Student: The target is a penicillin-binding C-terminal domain-containing protein from the Bacteroidota/Chlorobiota group, with this sequence: MAPGVAALTAPPDTLRSSATTGTPLIRALPAQLNNKPVSRYVLLEAPALSGVAGRSFAWIPEGTTPGTHDVRFRAQHPNAEPDTLVLRIELTS

The binder is a nanobody, which starts as: EVQLVESGGGLVQTGDSLRLSCAASGSTSTFIVMAWFRQAPGKQRELVARVDQDGITLYADFAKVRFTISRDTAKQTVYLQMSSLRPEDTAVYYCAVREGLKAYWGQGTQVTVSS

Predicted complex (target, then binder):
Amino acid sequence: MAPGVAALTAPPDTLRSSATTGTPLIRALPAQLNNKPVSRYVLLEAPALSGVAGRSFAWIPEGTTPGTHDVRFRAQHPNAEPDTLVLRIELTS
Amino acid sequence: EVQLVESGGGLVQTGDSLRLSCAASGSTSTFIVMAWFRQAPGKQRELVARVDQDGITLYADFAKVRFTISRDTAKQTVYLQMSSLRPEDTAVYYCAVREGLKAYWGQGTQVTVSS
């Protein structure tokens, strides 16, 4: 039978965006994850000049090397364990 | 226009502690992020630590054990407490803040750690 009992915990969704050095990146984050509403996003791993307010992520990519940058969020739900969301950003100069 | 003034740098010995301060003035709103970066000679500038408007902190791996970022919201000042300093911590330390969609940088304060 499938070894997927441990895999019943779905991996976090990965969203993708592009950014250019010197131009702010603004990205709306999902209102729901895993069919549950999100009450708050909290940054877990992120570029230094990034932030989240409500469901709006914004990053000013200054002082950051071009390439792939992953931003990890904890998505809090009103009555459930939190989920993780990843935003993968391709930064070009 | 936001102005940032770093202070607290200097020459110290291996194992010493040092506290950096960065006072911001000219702000019309709350800073979303206040952060410390450092740049050693010949290297790219790197994040040391950041703290957001909710007080949530993020640290670079090298800083997680030895450094503590904090802020005083009433004074619009961010601090970096550095402990157990090593020669590889020698760098210019820069304060940076984000207000809205603009970033502001200080001119930096030199930290030199002698063996």

Where is the site?

Tutor: It covers target strand residues I26, R40, V42 to E45, S50 to V52 and A58 to I60, plus loop residues P24, A46 to L49, E62, G63 and T65. Numbering is sequential along each chain, with no antibody scheme. All the structures and binding outcomes here come from computation, not measurement.

Student: Each step edits the best design so far and is compared with it. What do R50E in CDR2 and L101M in CDR3 do?

Tutor: They are predicted to be harmful. One reverses a charge and the other swaps hydrophobic side chains, but neither the start nor this variant has a reliable pose to explain the result.

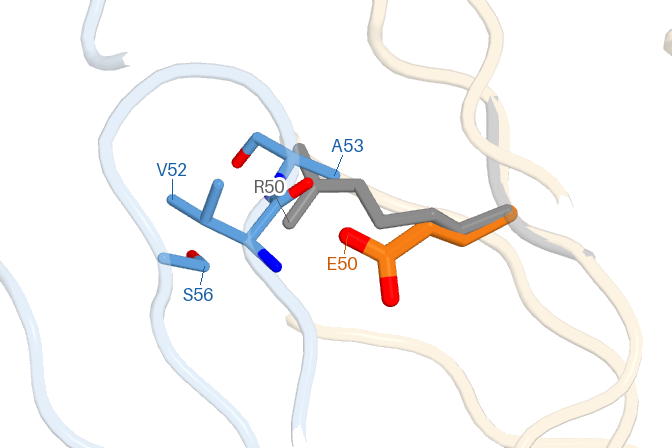
R50E near target V52, A53 and S56, with the old binder overlaid on the new pose; the old side chain is gray, the new orange and the target blue. Throughout, dashed lines are the polar contacts of just the one model drawn; a bond that most other predictions lack is treated as absent in the text.

Student: What about K102R and A103Y in CDR3?

Tutor: The pair scores below the start. It keeps a positive charge and adds an aromatic ring, and the binder's placement remains uncertain.

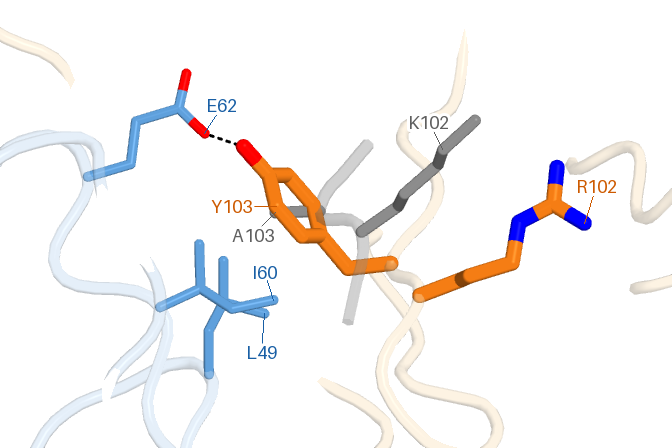
K102R and A103Y with target L49, I60 and E62.

Student: And R50I with L58K, both in CDR2?

Tutor: That underperforms in silico. The positive charge moves along CDR2, again without a dependable pose, so the start stays.

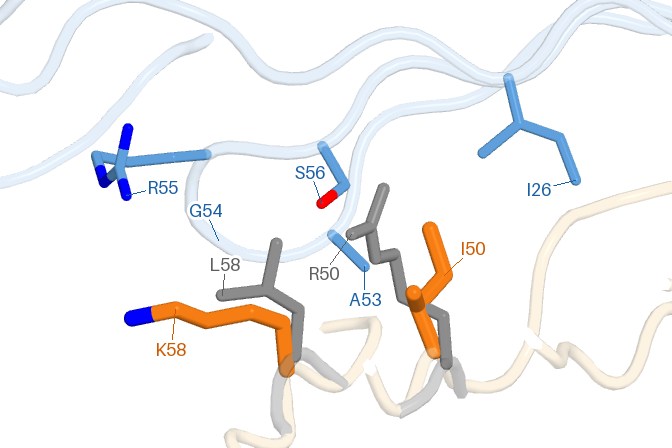
R50I and L58K near target I26 and A53 to S56, old binder overlaid on the new pose.

Student: What happens with T57I and L58Q in CDR2?

Tutor: The design is predicted to bind far better, and both edits carry forward. A credible pose emerges, in which binder Q58 rests against target E45 and hydrogen-bonds to the backbone of A46, something leucine's side chain cannot do. Binder I57 has no lasting target contact. That suggests glutamine matters, though neither edit is tested alone.

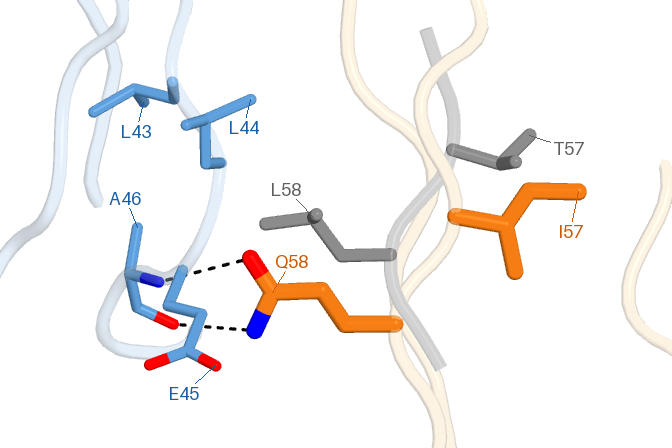
T57I and L58Q with target L43 to A46.

Student: How do I32L in CDR1 and I56V in CDR2 fare?

Tutor: They score below the best design so far and are dropped. Binder I32 lies against target G51, whereas L32 finds no stable partner, and binder V33 loses target L49. Position 56 grazes target V42 and L43 either way. The lost packing may explain the decline.

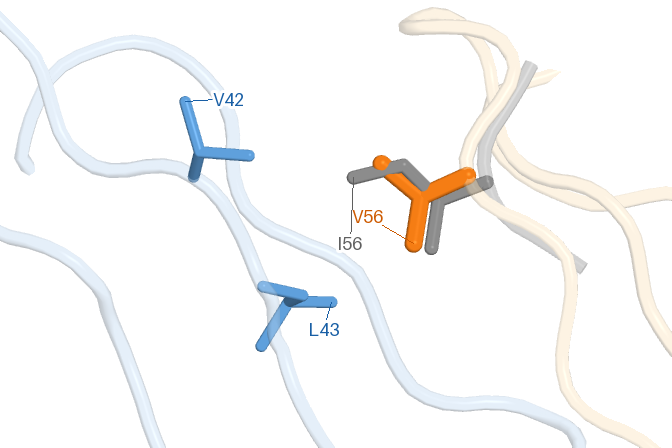
I56V with target V42 and L43.

Student: What about D52G in CDR2 with A96R in CDR3?

Tutor: They are predicted to be very harmful. Binder D52 only brushes target L43, and binder A96 brushes target L49, yet the variant has no trustworthy pose. A long, charged arginine may fit poorly beside that leucine, or glycine may loosen CDR2.

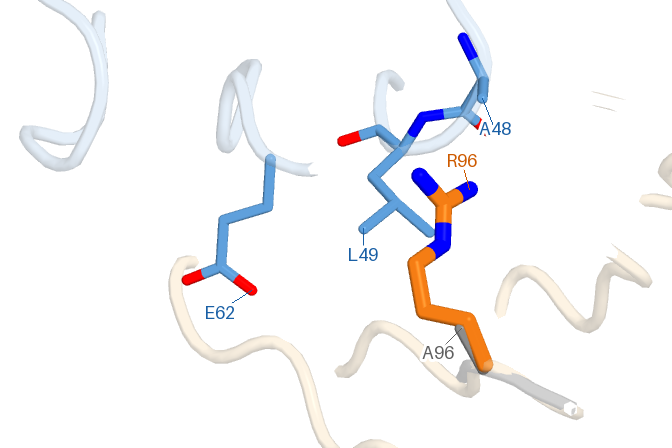
A96R near target A48, L49 and E62, variant overlaid on the earlier pose.

Student: Suppose I32L is paired with R98M in CDR3?

Tutor: This outperforms the best design so far in silico, and both edits stay. Binder R98 lies on target A58 and I60 and hydrogen-bonds to the A58 backbone. M98 gives up that bond but extends its packing to target L49 and S50, and a flexible, uncharged chain plausibly suits this largely hydrophobic patch. Binder L32 keeps the contact with target G51 this time, while binder F37 loses target G63.

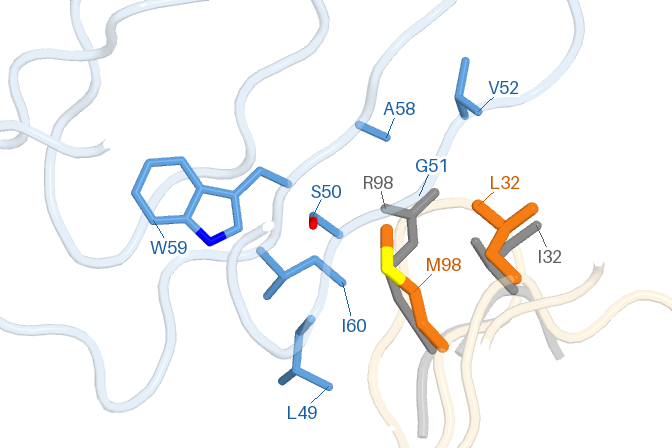
R98M and I32L with target L49 to V52 and A58 to I60.

Student: And V33A in CDR1 together with I56V?

Tutor: They are predicted to be helpful, and are kept. Binder V33 presses on target L49, while the smaller A33 just skims A48 and S50. V56 still grazes target V42 and L43, but no longer L44.

Student: Why would smaller side chains help?

Tutor: Perhaps they let their neighbours settle. Binder A96 now packs against target L49, and binder F37 trades L49 for G63. Binder R50 gains packing on target P47, though it loses a hydrogen bond to S50. Both I32L and I56V have now appeared in a losing pair and a winning one, so context seems to matter.

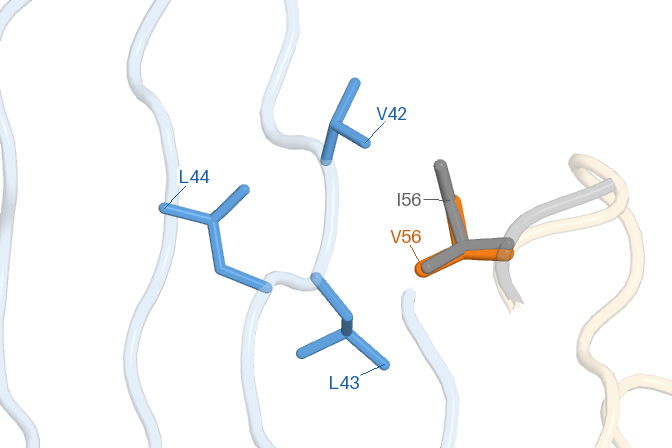
I56V with target V42, L43 and L44.

Student: What do L32Q in CDR1 and D54A in CDR2 do?

Tutor: They score far below the best design so far. Q32 stays on target G51 and adds a hydrogen bond to the V52 backbone, but A54 cannot make the salt bridge between binder D54 and target R40. The pose moves, and binder R50 loses its bond to the target P47 backbone. The missing charge pair is a plausible cause.

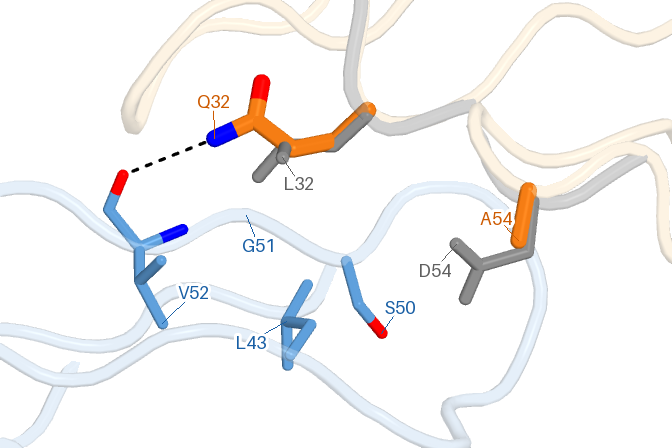
L32Q and D54A near target L43 and S50 to V52, old binder overlaid on the new pose.

Student: How about Q53N in CDR2 and M98K?

Tutor: The variant is predicted to bind much worse, and has no reliable pose. Binder Q53 hydrogen-bonds to the target V52 backbone, which the shorter asparagine may not reach. Lysine also returns a charge to the hydrophobic patch that M98 covers.

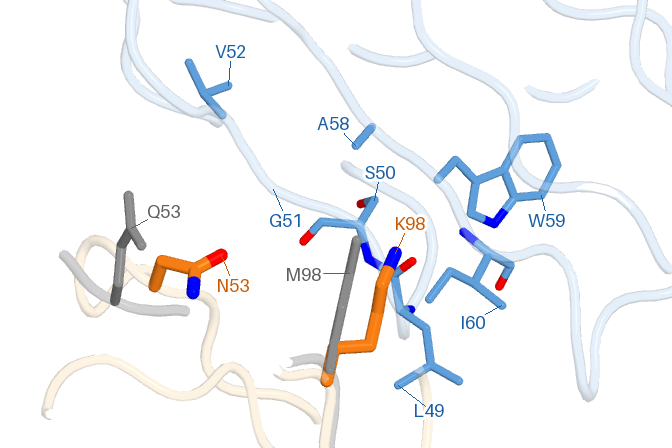
Q53N and M98K near target L49 to V52 and A58 to I60, variant overlaid on the earlier pose.

Student: And A96E with L101Y, both in CDR3?

Tutor: They underperform badly in silico. Binder A96 sits on target L49 and binder L101 on target I26, but the variant cannot be placed with confidence. Like arginine earlier, glutamate brings bulk and charge to position 96, and tyrosine may be an awkward fit too.

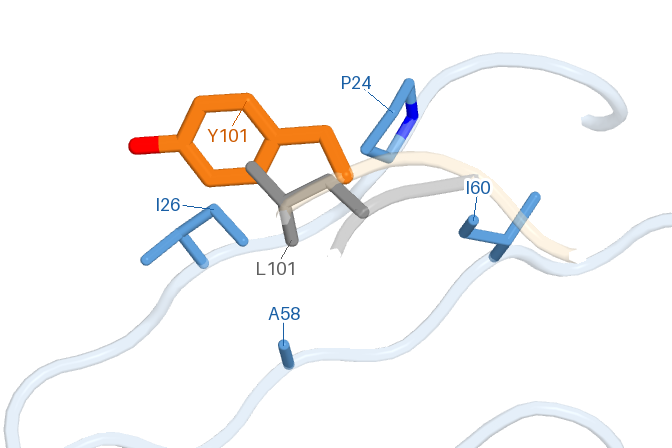
L101Y with target P24, I26, A58 and I60.

Student: What about R50K with G100S in CDR3?

Tutor: That scores far below the best design so far. Binder R50 lies along target A46 to A48 and hydrogen-bonds to the backbones of P47, A48 and S50. Lysine keeps only the P47 bond and the A48 packing. Position 100 grazes target I60 before and after. Charge alone seems insufficient, perhaps because arginine's broad guanidinium group can reach several backbone oxygens at once.

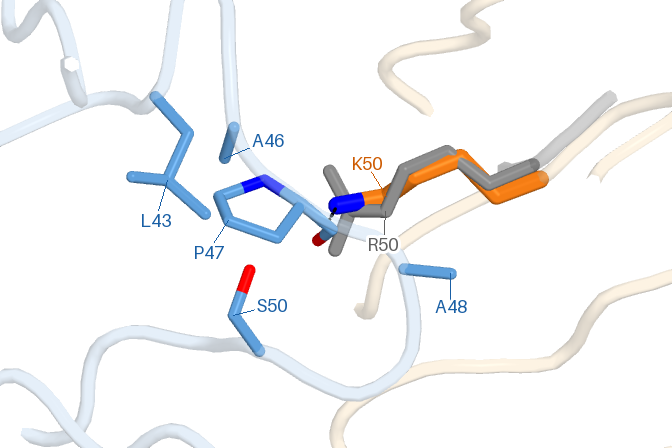
R50K with target L43, A46 to A48 and S50.

Student: What comes of L101E and K102R?

Tutor: They are predicted to be harmful. Binder position 101 still meets target I26, and 102 still brushes target I60, so the contacts don't explain it. A carboxylate may simply be a poorer neighbour for isoleucine.

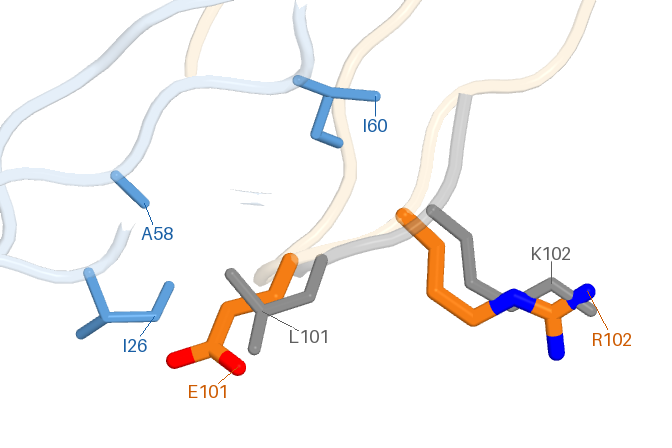
L101E and K102R with target I26, A58 and I60.

Student: And R50G with Q53G?

Tutor: The design is predicted to bind far worse. Neither glycine holds on to the target, so both side chains' backbone bonds vanish, and binder Q58 leaves target E45. New packing, of binder A33 and F37 on target L49 and binder D52 on target L43, apparently cannot compensate.

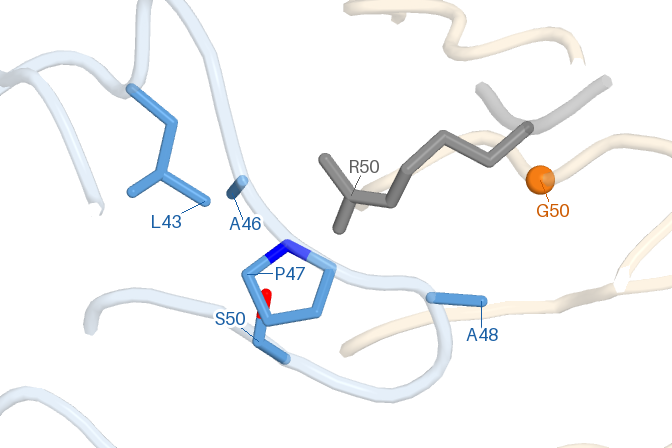
R50G with target L43, A46 to A48 and S50.

Student: How do R50L and A96L fare?

Tutor: They underperform heavily in silico, leaving no credible pose. Leucine cannot supply the hydrogen bonds of binder R50. At 96 it is uncharged but may be too large beside target L49, which would fit the arginine and glutamate results.

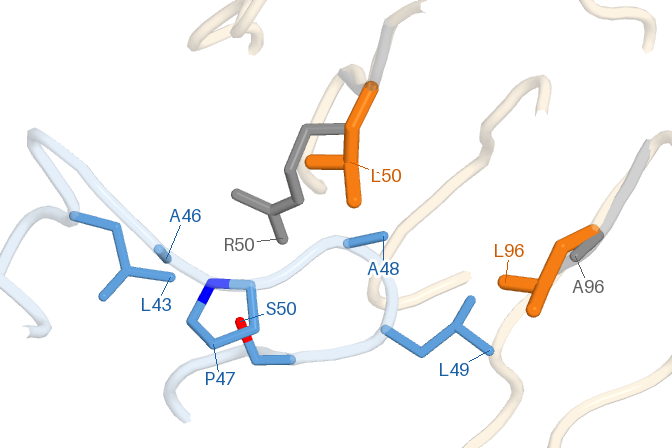
R50L and A96L near target L43 and A46 to S50, variant overlaid on the earlier pose.

Student: What about L32P with Q53G?

Tutor: These are predicted to be very harmful. Binder position 32 loses target G51, and 53 loses its bond to V52. The binder shifts, and its R50 lets go of the target P47 and A48 backbones, although its R45 gains a salt bridge with target E62. Proline and glycine may also distort their loops.

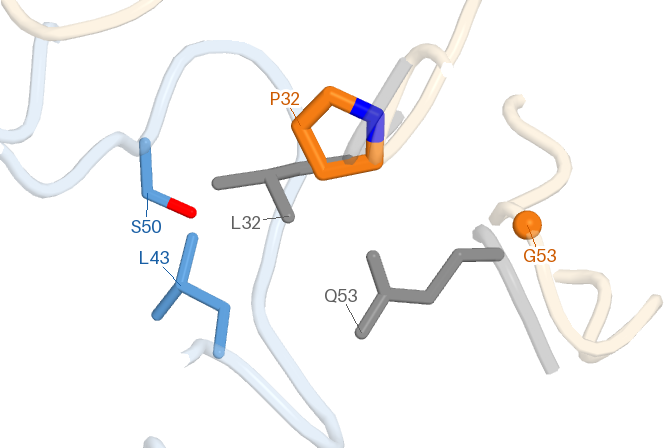
L32P and Q53G near target L43 and S50, old binder overlaid on the new pose.

Student: And R50M with A103G in CDR3?

Tutor: The pair scores far below the best design so far, with no dependable pose. Methionine is long but lacks arginine's hydrogen-bond donors, and glycine removes the methyl group that binder A103 rests on target I60.

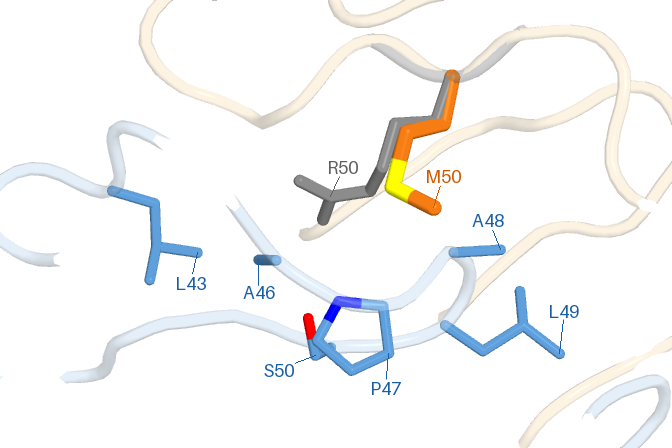
R50M near target L43 and A46 to S50, variant overlaid on the earlier pose.

Student: What do R50N and G100V do?

Tutor: They are predicted to bind much worse. N50 touches target A48 and bonds to the L49 backbone, but loses arginine's bonds, probably for lack of reach. V100 only skims target I26, A53, A58 and I60. Despite some new contacts elsewhere, binder Q58 slips off target E45 and binder A96 off target L49.

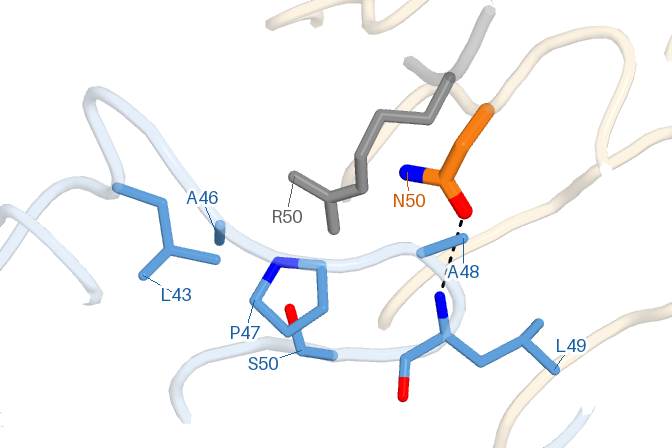
R50N with target L43 and A46 to S50.

Student: So which design is best overall?

Tutor: The one carrying I32L, V33A, I56V, T57I, L58Q and R98M. It has a confidently modelled interface and is predicted to bind far better than the start: EVQLVESGGGLVQTGDSLRLSCAASGSTSTFLAMAWFRQAPGKQRELVARVDQDGVIQYADFAKVRFTISRDTAKQTVYLQMSSLRPEDTAVYYCAVMEGLKAYWGQGTQVTVSS

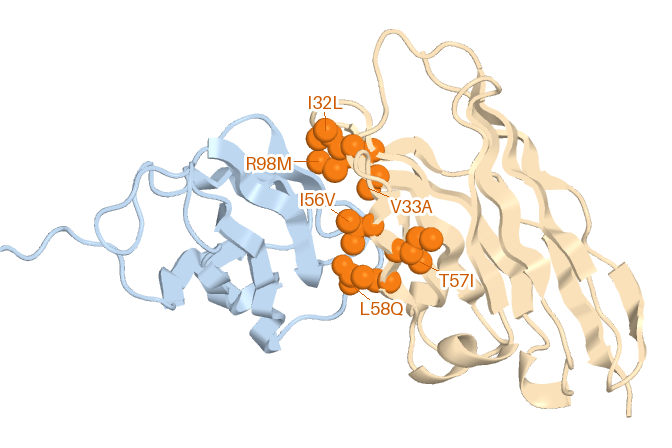
The final complex, target pale blue and binder pale orange, with side chains that differ from the start as orange spheres.

Student: What does this target want from a binder?

Tutor: Because the edits come in pairs, the role of any one position is an inference. The predictions favor CDR2 side chains that hydrogen-bond to exposed target backbone: R50 to P47, A48 and S50, Q53 to V52, and Q58 to A46. They also favor an acidic binder D54 opposite target R40.

Elsewhere they favor nonpolar packing, with binder M98 across target L49, S50, A58 and I60, L101 on I26, L32 on G51, and small alanines at 96 and 103 on L49 and I60. In the framework, binder F37 and L47 meet target A48, while binder W105 lies on target L49 and hydrogen-bonds to E62.

They disfavor replacing binder R50, even with lysine, shortening Q53, removing the charge at 54, enlarging A96, and placing charges at 98 or 101.